# Reshaping a nanobody against Helicobacter acyl carrier protein

The surface this nanobody covered on Helicobacter acyl carrier protein consisted of one face of a helix, the loop following it and a few short helical turns nearby. It mixed hydrophobic side chains with serines and acidic residues.

Target: MEIVEKLFQEIGREDVTRDMEDLLEDGIIDSVDVIAFLSAAEKYYNKPISADFIEFDSFSNFANIRAMLDRALQGQ

Starting nanobody: EVKLVESGGGLVQPGGSLRLSCAASGSSSSLLVMGWYRQTPGKQRDLVADIFNFGGADYGDSVKGRFTISRDNTKNTVYLQMNSLKPEDTAVYYCYGVGGLSREYWGQGTQVTVSS

The two are predicted to dock like this:
């Protein structure tokens, strides 16, 4: 299971799937979802995720989320 | 440690406007999210609005179109412009923020009362 899929399932959003686009832009996910997703990611990796790595399109789709996670975790 | 200080609450007539401010101090780190929740006695806190450090904003359904959230990252301050106020908007308004390790910070609250 892809890690981004796993994290959405962890926060109760298994309805969010890898083929979706414009997740934040179209309101498919909201700020509560983003906060919960990041909390689940920090717990899974046991590392902080700095807001400095999060850009306006970081939560647009699974590829962008995965790229954001890779950048944030490598910079540690 | 981050501290959040609200200002701008008060008494206003229906149809009036108020502007709330909340300044974050005590940290050099950016907060991912800053925003406002409100609470009436005996009820849970409800989201009013919040805004990401990159500018994306979200609003509770009951305030959409009437309230506007904005943020000045250079001052670590979030603002809530409240227009067309209704008696139902009467509540204690709490500033909140989310930082690293998803740590939540809460202000002390400011009373907003909408009454004739």
């Amino acid at each position: 299971m892809e890690i981004v899929e796993k994290l959405f399932q962890e926060i109760g959003r298994e309805d969010v799937t890898r083929d979706m686009e414009d997740l934040l832009e179209d309101g498919i996910i909201d700020s509560v979802d983003v906060i919960a997703f990041l909390s689940a990611a920090e717990k899974y990796y046991n590392k902080p995720i700095s807001a400095d790595f999060i850009e306006f399109d970081s939560f647009s789709n699974f590829a962008n989320i995965r790229a954001m996670l890779d950048r944030a975790l490598q910079g540690q | 440690e981050v501290k959040l200080v609200e200002s701008g609450g008060g008494l206003v007539q229906p149809g009036g406007s108020l502007r709330l401010s909340c300044a974050a101090s005590g940290s050099s780190s950016s907060l991912l999210v800053m925003g406002w929740y409100r609470q009436t006695p005996g009820k849970q806190r409800d989201l009013v609005a919040d805004i990401f450090n990159f500018g994306g904003a979200d609003y509770g359904d009951s305030v959409k179109g009437r309230f506007t959230i904005s943020r000045d990252n250079t001052k670590n301050t979030v603002y809530l412009q409240m227009n067309s106020l209704k008696p139902e908007d009467t509540a204690v308004y709490y500033c909140y923020g989310v930082g690293g390790l998803s740590r939540e910070y809460w202000g002390q609250g400011t009373q907003v009362t909408v009454s004739s």

All structures and all verdicts on binding came from computation, with nothing measured. Numbering runs sequentially along each chain rather than by an antibody scheme. Each round applied several edits to the parent, meaning the best design so far, so no result isolated a single edit.

## The starting contacts across the three CDRs

In CDR1, L32 rested on target A51 and I54, and V33 on target I35. In CDR2, D50 hydrogen-bonded to target S31, F52 lay against target S31 and V34, and F54 sat among target L24, I54, E55 and F56. In CDR3, V98 touched target I35, while L101 and S102 met target E42 and its surroundings.

Round 1 tried S30→I/V33→I/F54→Y/S102→Q, and this binder was predicted to bind less avidly than the parent. No reliable pose emerged, so only the old contacts offered clues. S102 had hydrogen-bonded to target E42 and the backbone of S39, at a distance that the longer glutamine might have overshot. Tyrosine also brought a hydroxyl into the largely hydrophobic site around binder F54.

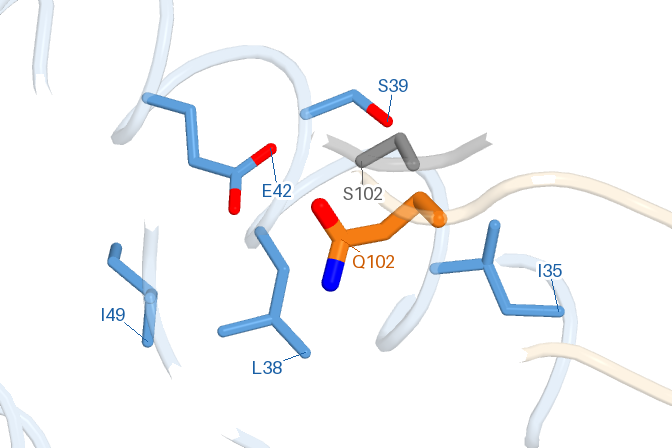
S102→Q near target L38, S39 and E42, with the old side chain gray, the new one orange and target residues blue. These views use one predicted model apiece and draw its polar contacts as dashes; only those that persist from model to model count as bonds in the text.

Round 2 was F52→R/V98→S/G100→D/L101→N, and predicted binding went down. The model could not place this variant with confidence. Three hydrophobic side chains that had covered target V34, I35 and P48 became polar or charged, and an aspartate arrived near the like-charged target E42. Any of these could have been costly.

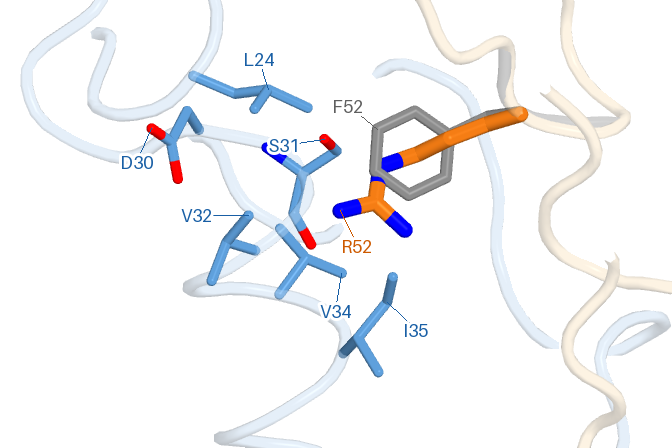
F52→R near target S31, V34 and I35, with the variant laid onto the parent's pose.

With S30→Q/F52→Y/D58→Y/Y96→F in round 3, the binder was expected to bind less tightly. Its pose was again uncertain. Of the four original residues, only F52 had made substantial contact, against target S31 and V34. The added hydroxyl might have fitted poorly there, though the contacts did not settle the cause.

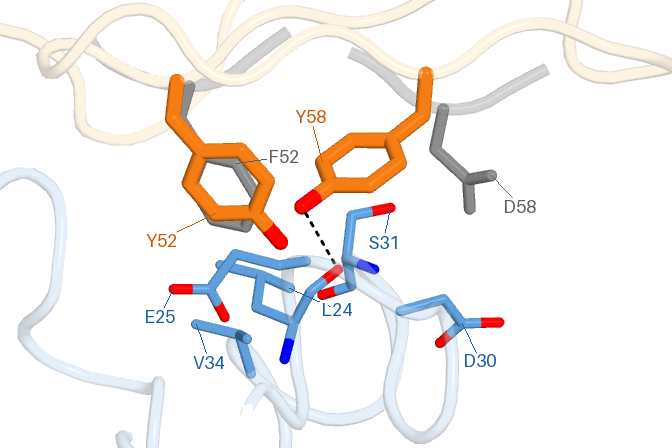
F52→Y and D58→Y near target L24, D30, S31 and V34.

Round 4, F54→Y/D58→N/G100→H/S102→N, came out of the model as probably looser than the parent, with no dependable pose. Binder D58 and G100 had only grazed the target, whereas F54 and S102 had been well engaged. The same two positions had changed in round 1, which made them suspects without separating their effects.

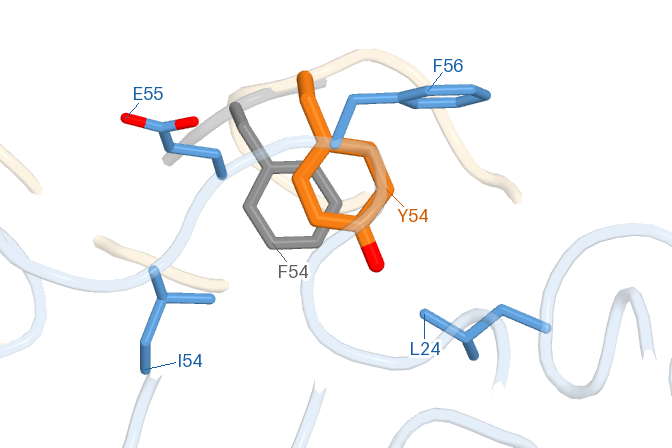
F54→Y among target L24, I54, E55 and F56.

Round 5 evaluated F54→D/D58→V/L101→G, which was predicted to bind more weakly. There was no trustworthy structure to inspect. Aspartate replaced a ring that had covered target L24, I54 and F56, and would have put a negative charge near target E55. Glycine removed the side chain lying on target P48, so lost hydrophobic contact was a plausible explanation.

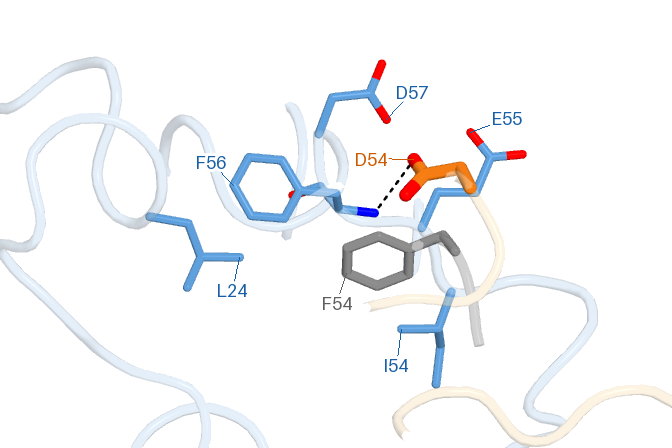
F54→D beside target L24, I54, E55 and F56.

## CDR3 and the helix end around target E42

In round 6, Y96→D/L101→D/S102→G seemed to diminish predicted affinity, and the binder found no convincing pose. The backbone of L101 had hydrogen-bonded to target E42 while its side chain covered P48. An aspartate there offered little to the proline and might have repelled the glutamate. Glycine at 102 also gave up the serine hydroxyl.

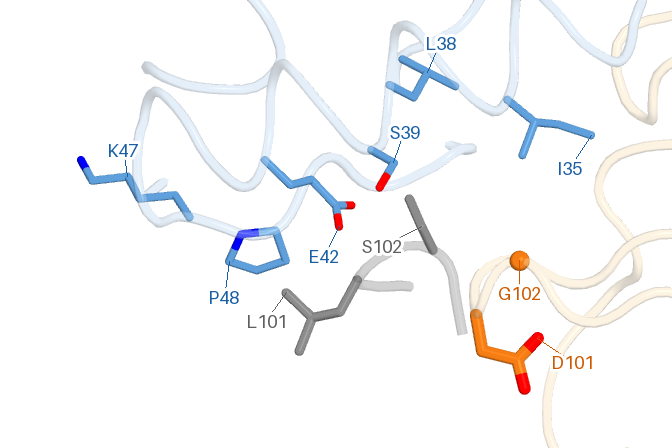
S102→G and L101→D near target S39, E42, K47 and P48.

Round 7 brought G100→N/L101→F/S102→A, and this binder was predicted to bind far more avidly. Where glycine had hardly reached the target, N100 hydrogen-bonded to target E42 and the backbone of I49, and lay against P48. F101 kept the backbone bond to E42 and spread over target E42, K43, K47 and P48. The flat ring probably suited the proline and the long carbon stems of those charged residues.

A102 lost the serine's hydrogen bonds, so these were evidently dispensable in this combination. Elsewhere, binder D50 lost its bond to target S31, L32 traded target I54 for I35, and the backbone of S30 gained a bond to target D52. This design became the parent.

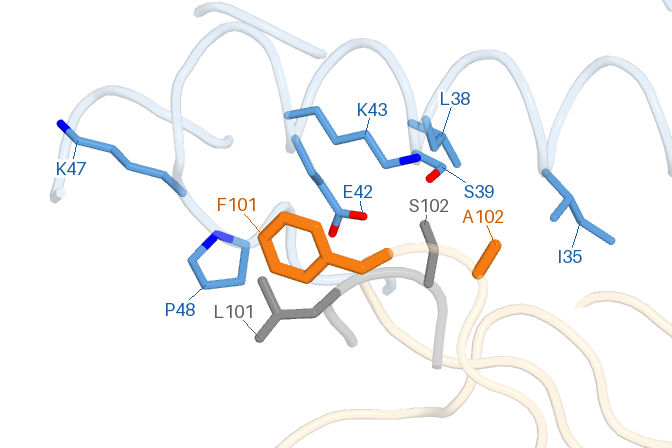
L101→F and S102→A near target S39, E42, K43, K47 and P48.

## CDR1, CDR2 and the target loop

Round 8 was S29→F/V33→L/G56→L, and predicted binding moved upward. F29 settled on target P48 and S50, where serine had made only glancing contact. Binder L56 reached target L24, which glycine had left alone. Against that, L33 touched target I35 less than valine had, and the backbone bond from binder S30 to target D52 disappeared. Added nonpolar contact at the two edges probably outweighed those losses, and all three edits were carried forward.

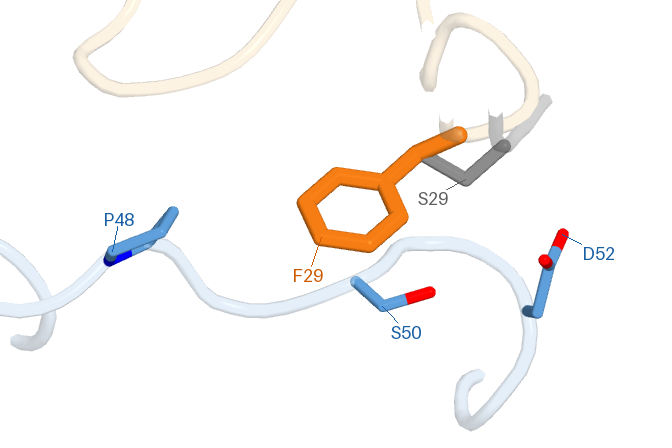
S29→F near target P48, S50 and D52.

With N53→P/L56→V/N100→A/F101→L in round 9, the binder was expected to bind much less tightly. No pose could be assigned with confidence. Binder N53 had hydrogen-bonded to the backbone of target A51, and N100 to target E42 and I49, and neither proline nor alanine had a side chain able to do that. The other two edits shrank the residues covering target L24 and the K43–P48 patch.

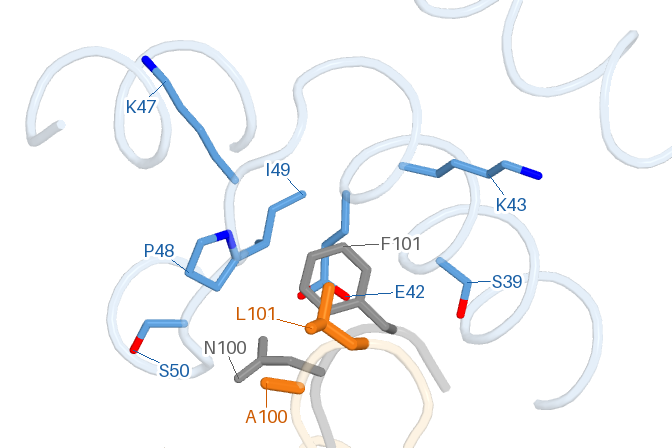
F101→L and N100→A near target E42, K43, P48 and I49.

Round 10, L31→Q/F54→L/N100→Q/A102→V, was flagged by the prediction as probably far looser than the parent. Its placement was unresolved too. Glutamine retained the amide of N100 but added a carbon, which might have spoiled the bridge between target E42 and I49. Leucine at binder 54 stayed hydrophobic but offered less surface than the ring.

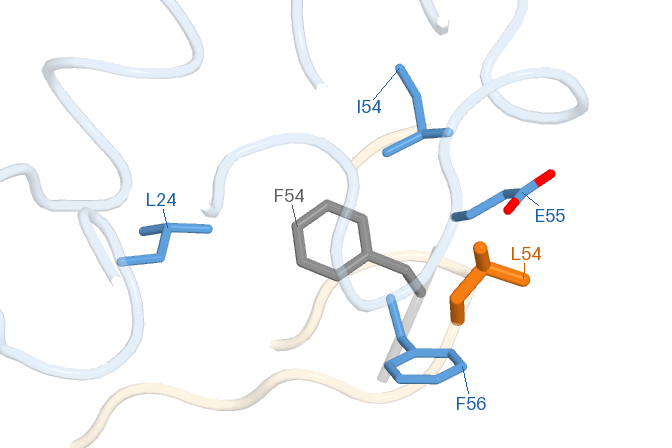
F54→L among target L24, I54, E55 and F56.

Round 11 tested F52→Y/N100→H/A102→T, which was computed to bind far more weakly. H100 bonded to target S50 and the backbone of A51, abandoning the asparagine's partners, E42 and I49. T102 picked up target L38 and a bond to E42, and Y52 exchanged target I35 for L24. Meanwhile, binder F29 came off target P48, and F101 off K43. The new hydrogen bonds apparently did not make up for the disrupted arrangement.

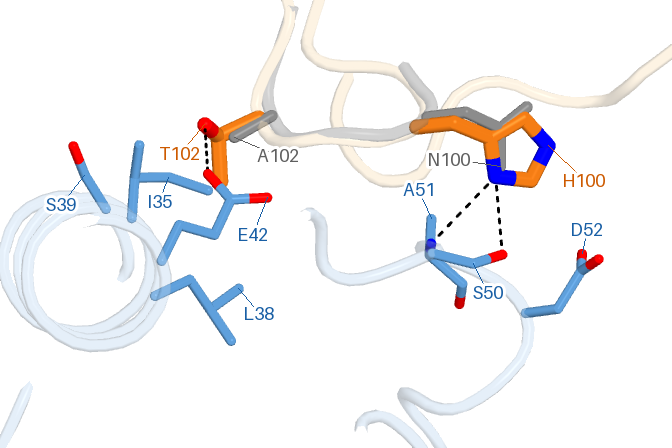
N100→H and A102→T near target L38, E42, S50 and A51, with the parent laid onto the new pose.

In round 12, N53→R/L56→V/N100→A/A102→V appeared to lower modelled affinity, and the pose shifted. R53 bonded to the backbone of target A51 and I54, V102 leaned on target L38 and E42, and binder L32 and L33 gained contacts. However, A100 made none of the asparagine's bonds, V56 scarcely reached target L24, and F29 left target P48 and S50. The weakened hold on that loop probably mattered more than the gains.

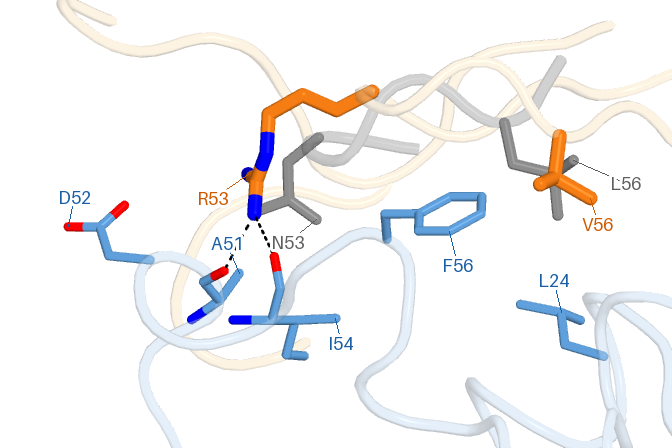
N53→R and L56→V near target L24, A51 and I54.

Round 13 made N53→I/F54→L/V98→A, and this binder was predicted to bind far less avidly. I53 still touched target A51 but could not hydrogen-bond to its backbone. Binder L54 kept target I54, E55 and F56, yet neither it nor binder L56 held target L24. A98 drew back from target I35, although binder L33 gained contact there. Losing both the backbone bond and the cover over L24 could have explained the drop.

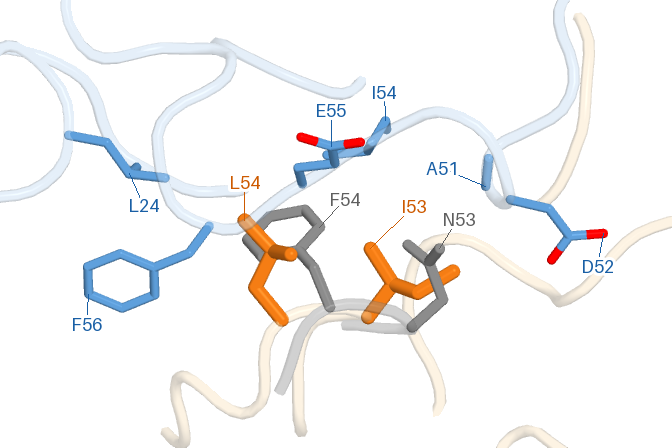
F54→L and N53→I near target L24, A51, I54 and F56.

## The helix face and its junction with the loop

Round 14 was L32→Y/F52→L/D58→K/R103→V, and predicted binding rose. Y32 kept leucine's contacts with target I35, L38 and A51, extended to I54, and hydrogen-bonded to E42 and the backbone of I49. Tyrosine seemed well matched to a hydrophobic site with polar groups at its far end.

Binder L52 covered target S31, V34 and I35 just as phenylalanine had. K58 gained a bond to target S31, and its positive charge may have suited this acidic target. Position 103 made no steady contact before or after. Although binder L56 and V98 lost their contacts with target L24 and I35, respectively, this became the new parent.

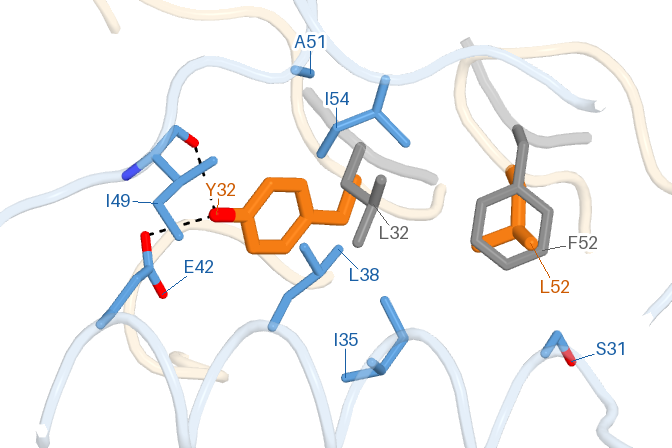
L32→Y and F52→L near target S31, I35, L38, E42 and I49.

With L33→I/N53→P/F101→Y in round 15, binding was expected to be much less tight. I33 gained contact with target I35, and Y101 kept most of phenylalanine's contacts while bonding to the backbone of target K47. P53, however, lost the asparagine's bonds to the backbone of target A51 and I54. Binder F29 also left target P48 and S50 as S30 moved in, and L52 lost target V34. Proline was a reasonable suspect, since it both removed a hydrogen-bond donor and constrained CDR2.

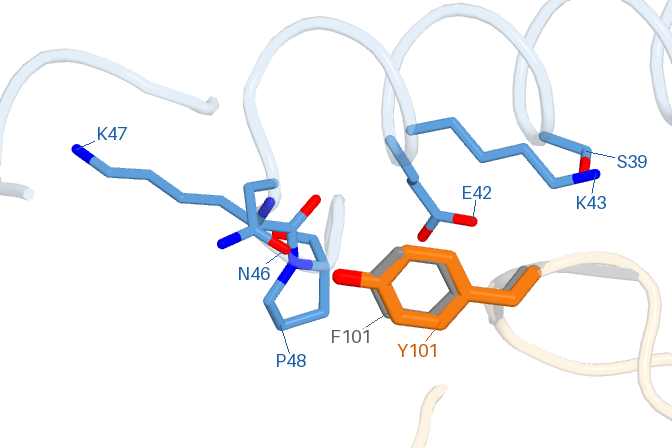
F101→Y near target E42, K43, K47 and P48.

Round 16, N53→S/K58→D/N100→A/F101→L, registered in the model as probably far looser than the parent. S53 seemed too short to keep the backbone bonds to target A51 and I54. D58 lost target S31, and A100 only brushed target E42, P48 and I49. L101 retained E42 and P48 but no longer covered target K43 or K47. Every edit removed contacts, so the decline was probably shared among them.

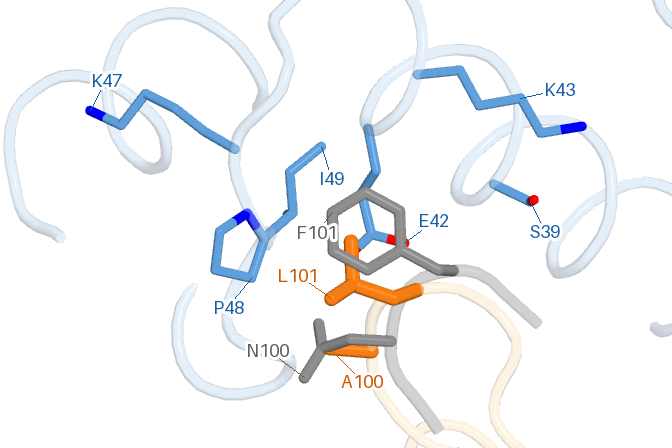
F101→L and N100→A near target E42, K43, K47, P48 and I49.

Round 17 evaluated F29→N/S30→R/Y32→W/N100→Y, which was predicted to bind more weakly. R30 formed a salt bridge with target D52, but N29 let go of target P48 and S50. W32 kept the bond to the backbone of target I49 while losing the bond to E42 and the contact with I54. Y100 lay along target P48, I49 and S50 without hydrogen bonds, and F101 lost target K43. Extra bulk and a salt bridge apparently could not replace what was lost.

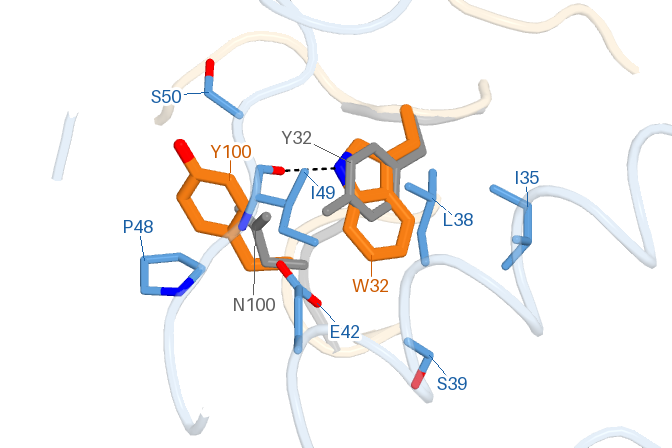
Y32→W and N100→Y near target I35, L38, E42, P48 and I49.

## The whole interface

The best design was the one from round 14, which included the edits from rounds 7 and 8. It had a confidently modelled interface and was predicted to bind far better than the starting nanobody.

Final nanobody: EVKLVESGGGLVQPGGSLRLSCAASGSSFSLYLMGWYRQTPGKQRDLVADILNFGLAKYGDSVKGRFTISRDNTKNTVYLQMNSLKPEDTAVYYCYGVGNFAVEYWGQGTQVTVSS

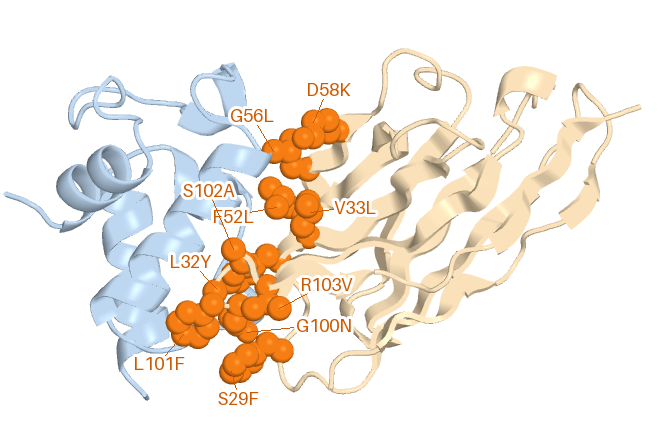
The final complex, with the target pale blue, the binder pale orange and side chains that differ from the start shown as orange spheres.

The predictions favored a binder that tied target E42 to the backbone of I49, using tyrosine at binder position 32 and asparagine at 100. Asparagine at 53 added bonds to the backbone of target A51 and I54. Around these polar contacts, they favored phenylalanine at binder 29 and 101 to cover target P48 and its neighbors, and at binder 54 to span target L24, I54, E55 and F56. Leucine sufficed at binder 52 over target V34 and I35, lysine at 58 reached target S31, and alanine was enough at 102.

The predictions went against designs that replaced N53 or N100, swapped F54 or F101 for smaller residues, or put aspartate at 54, 100 or 101. Extra hydrogen bonds or a salt bridge did not rescue designs that gave up the established contacts. Because the edits always came in groups, these preferences were inferences from combinations, and the best-supported was to pair precisely placed hydrogen bonds with broad hydrophobic cover.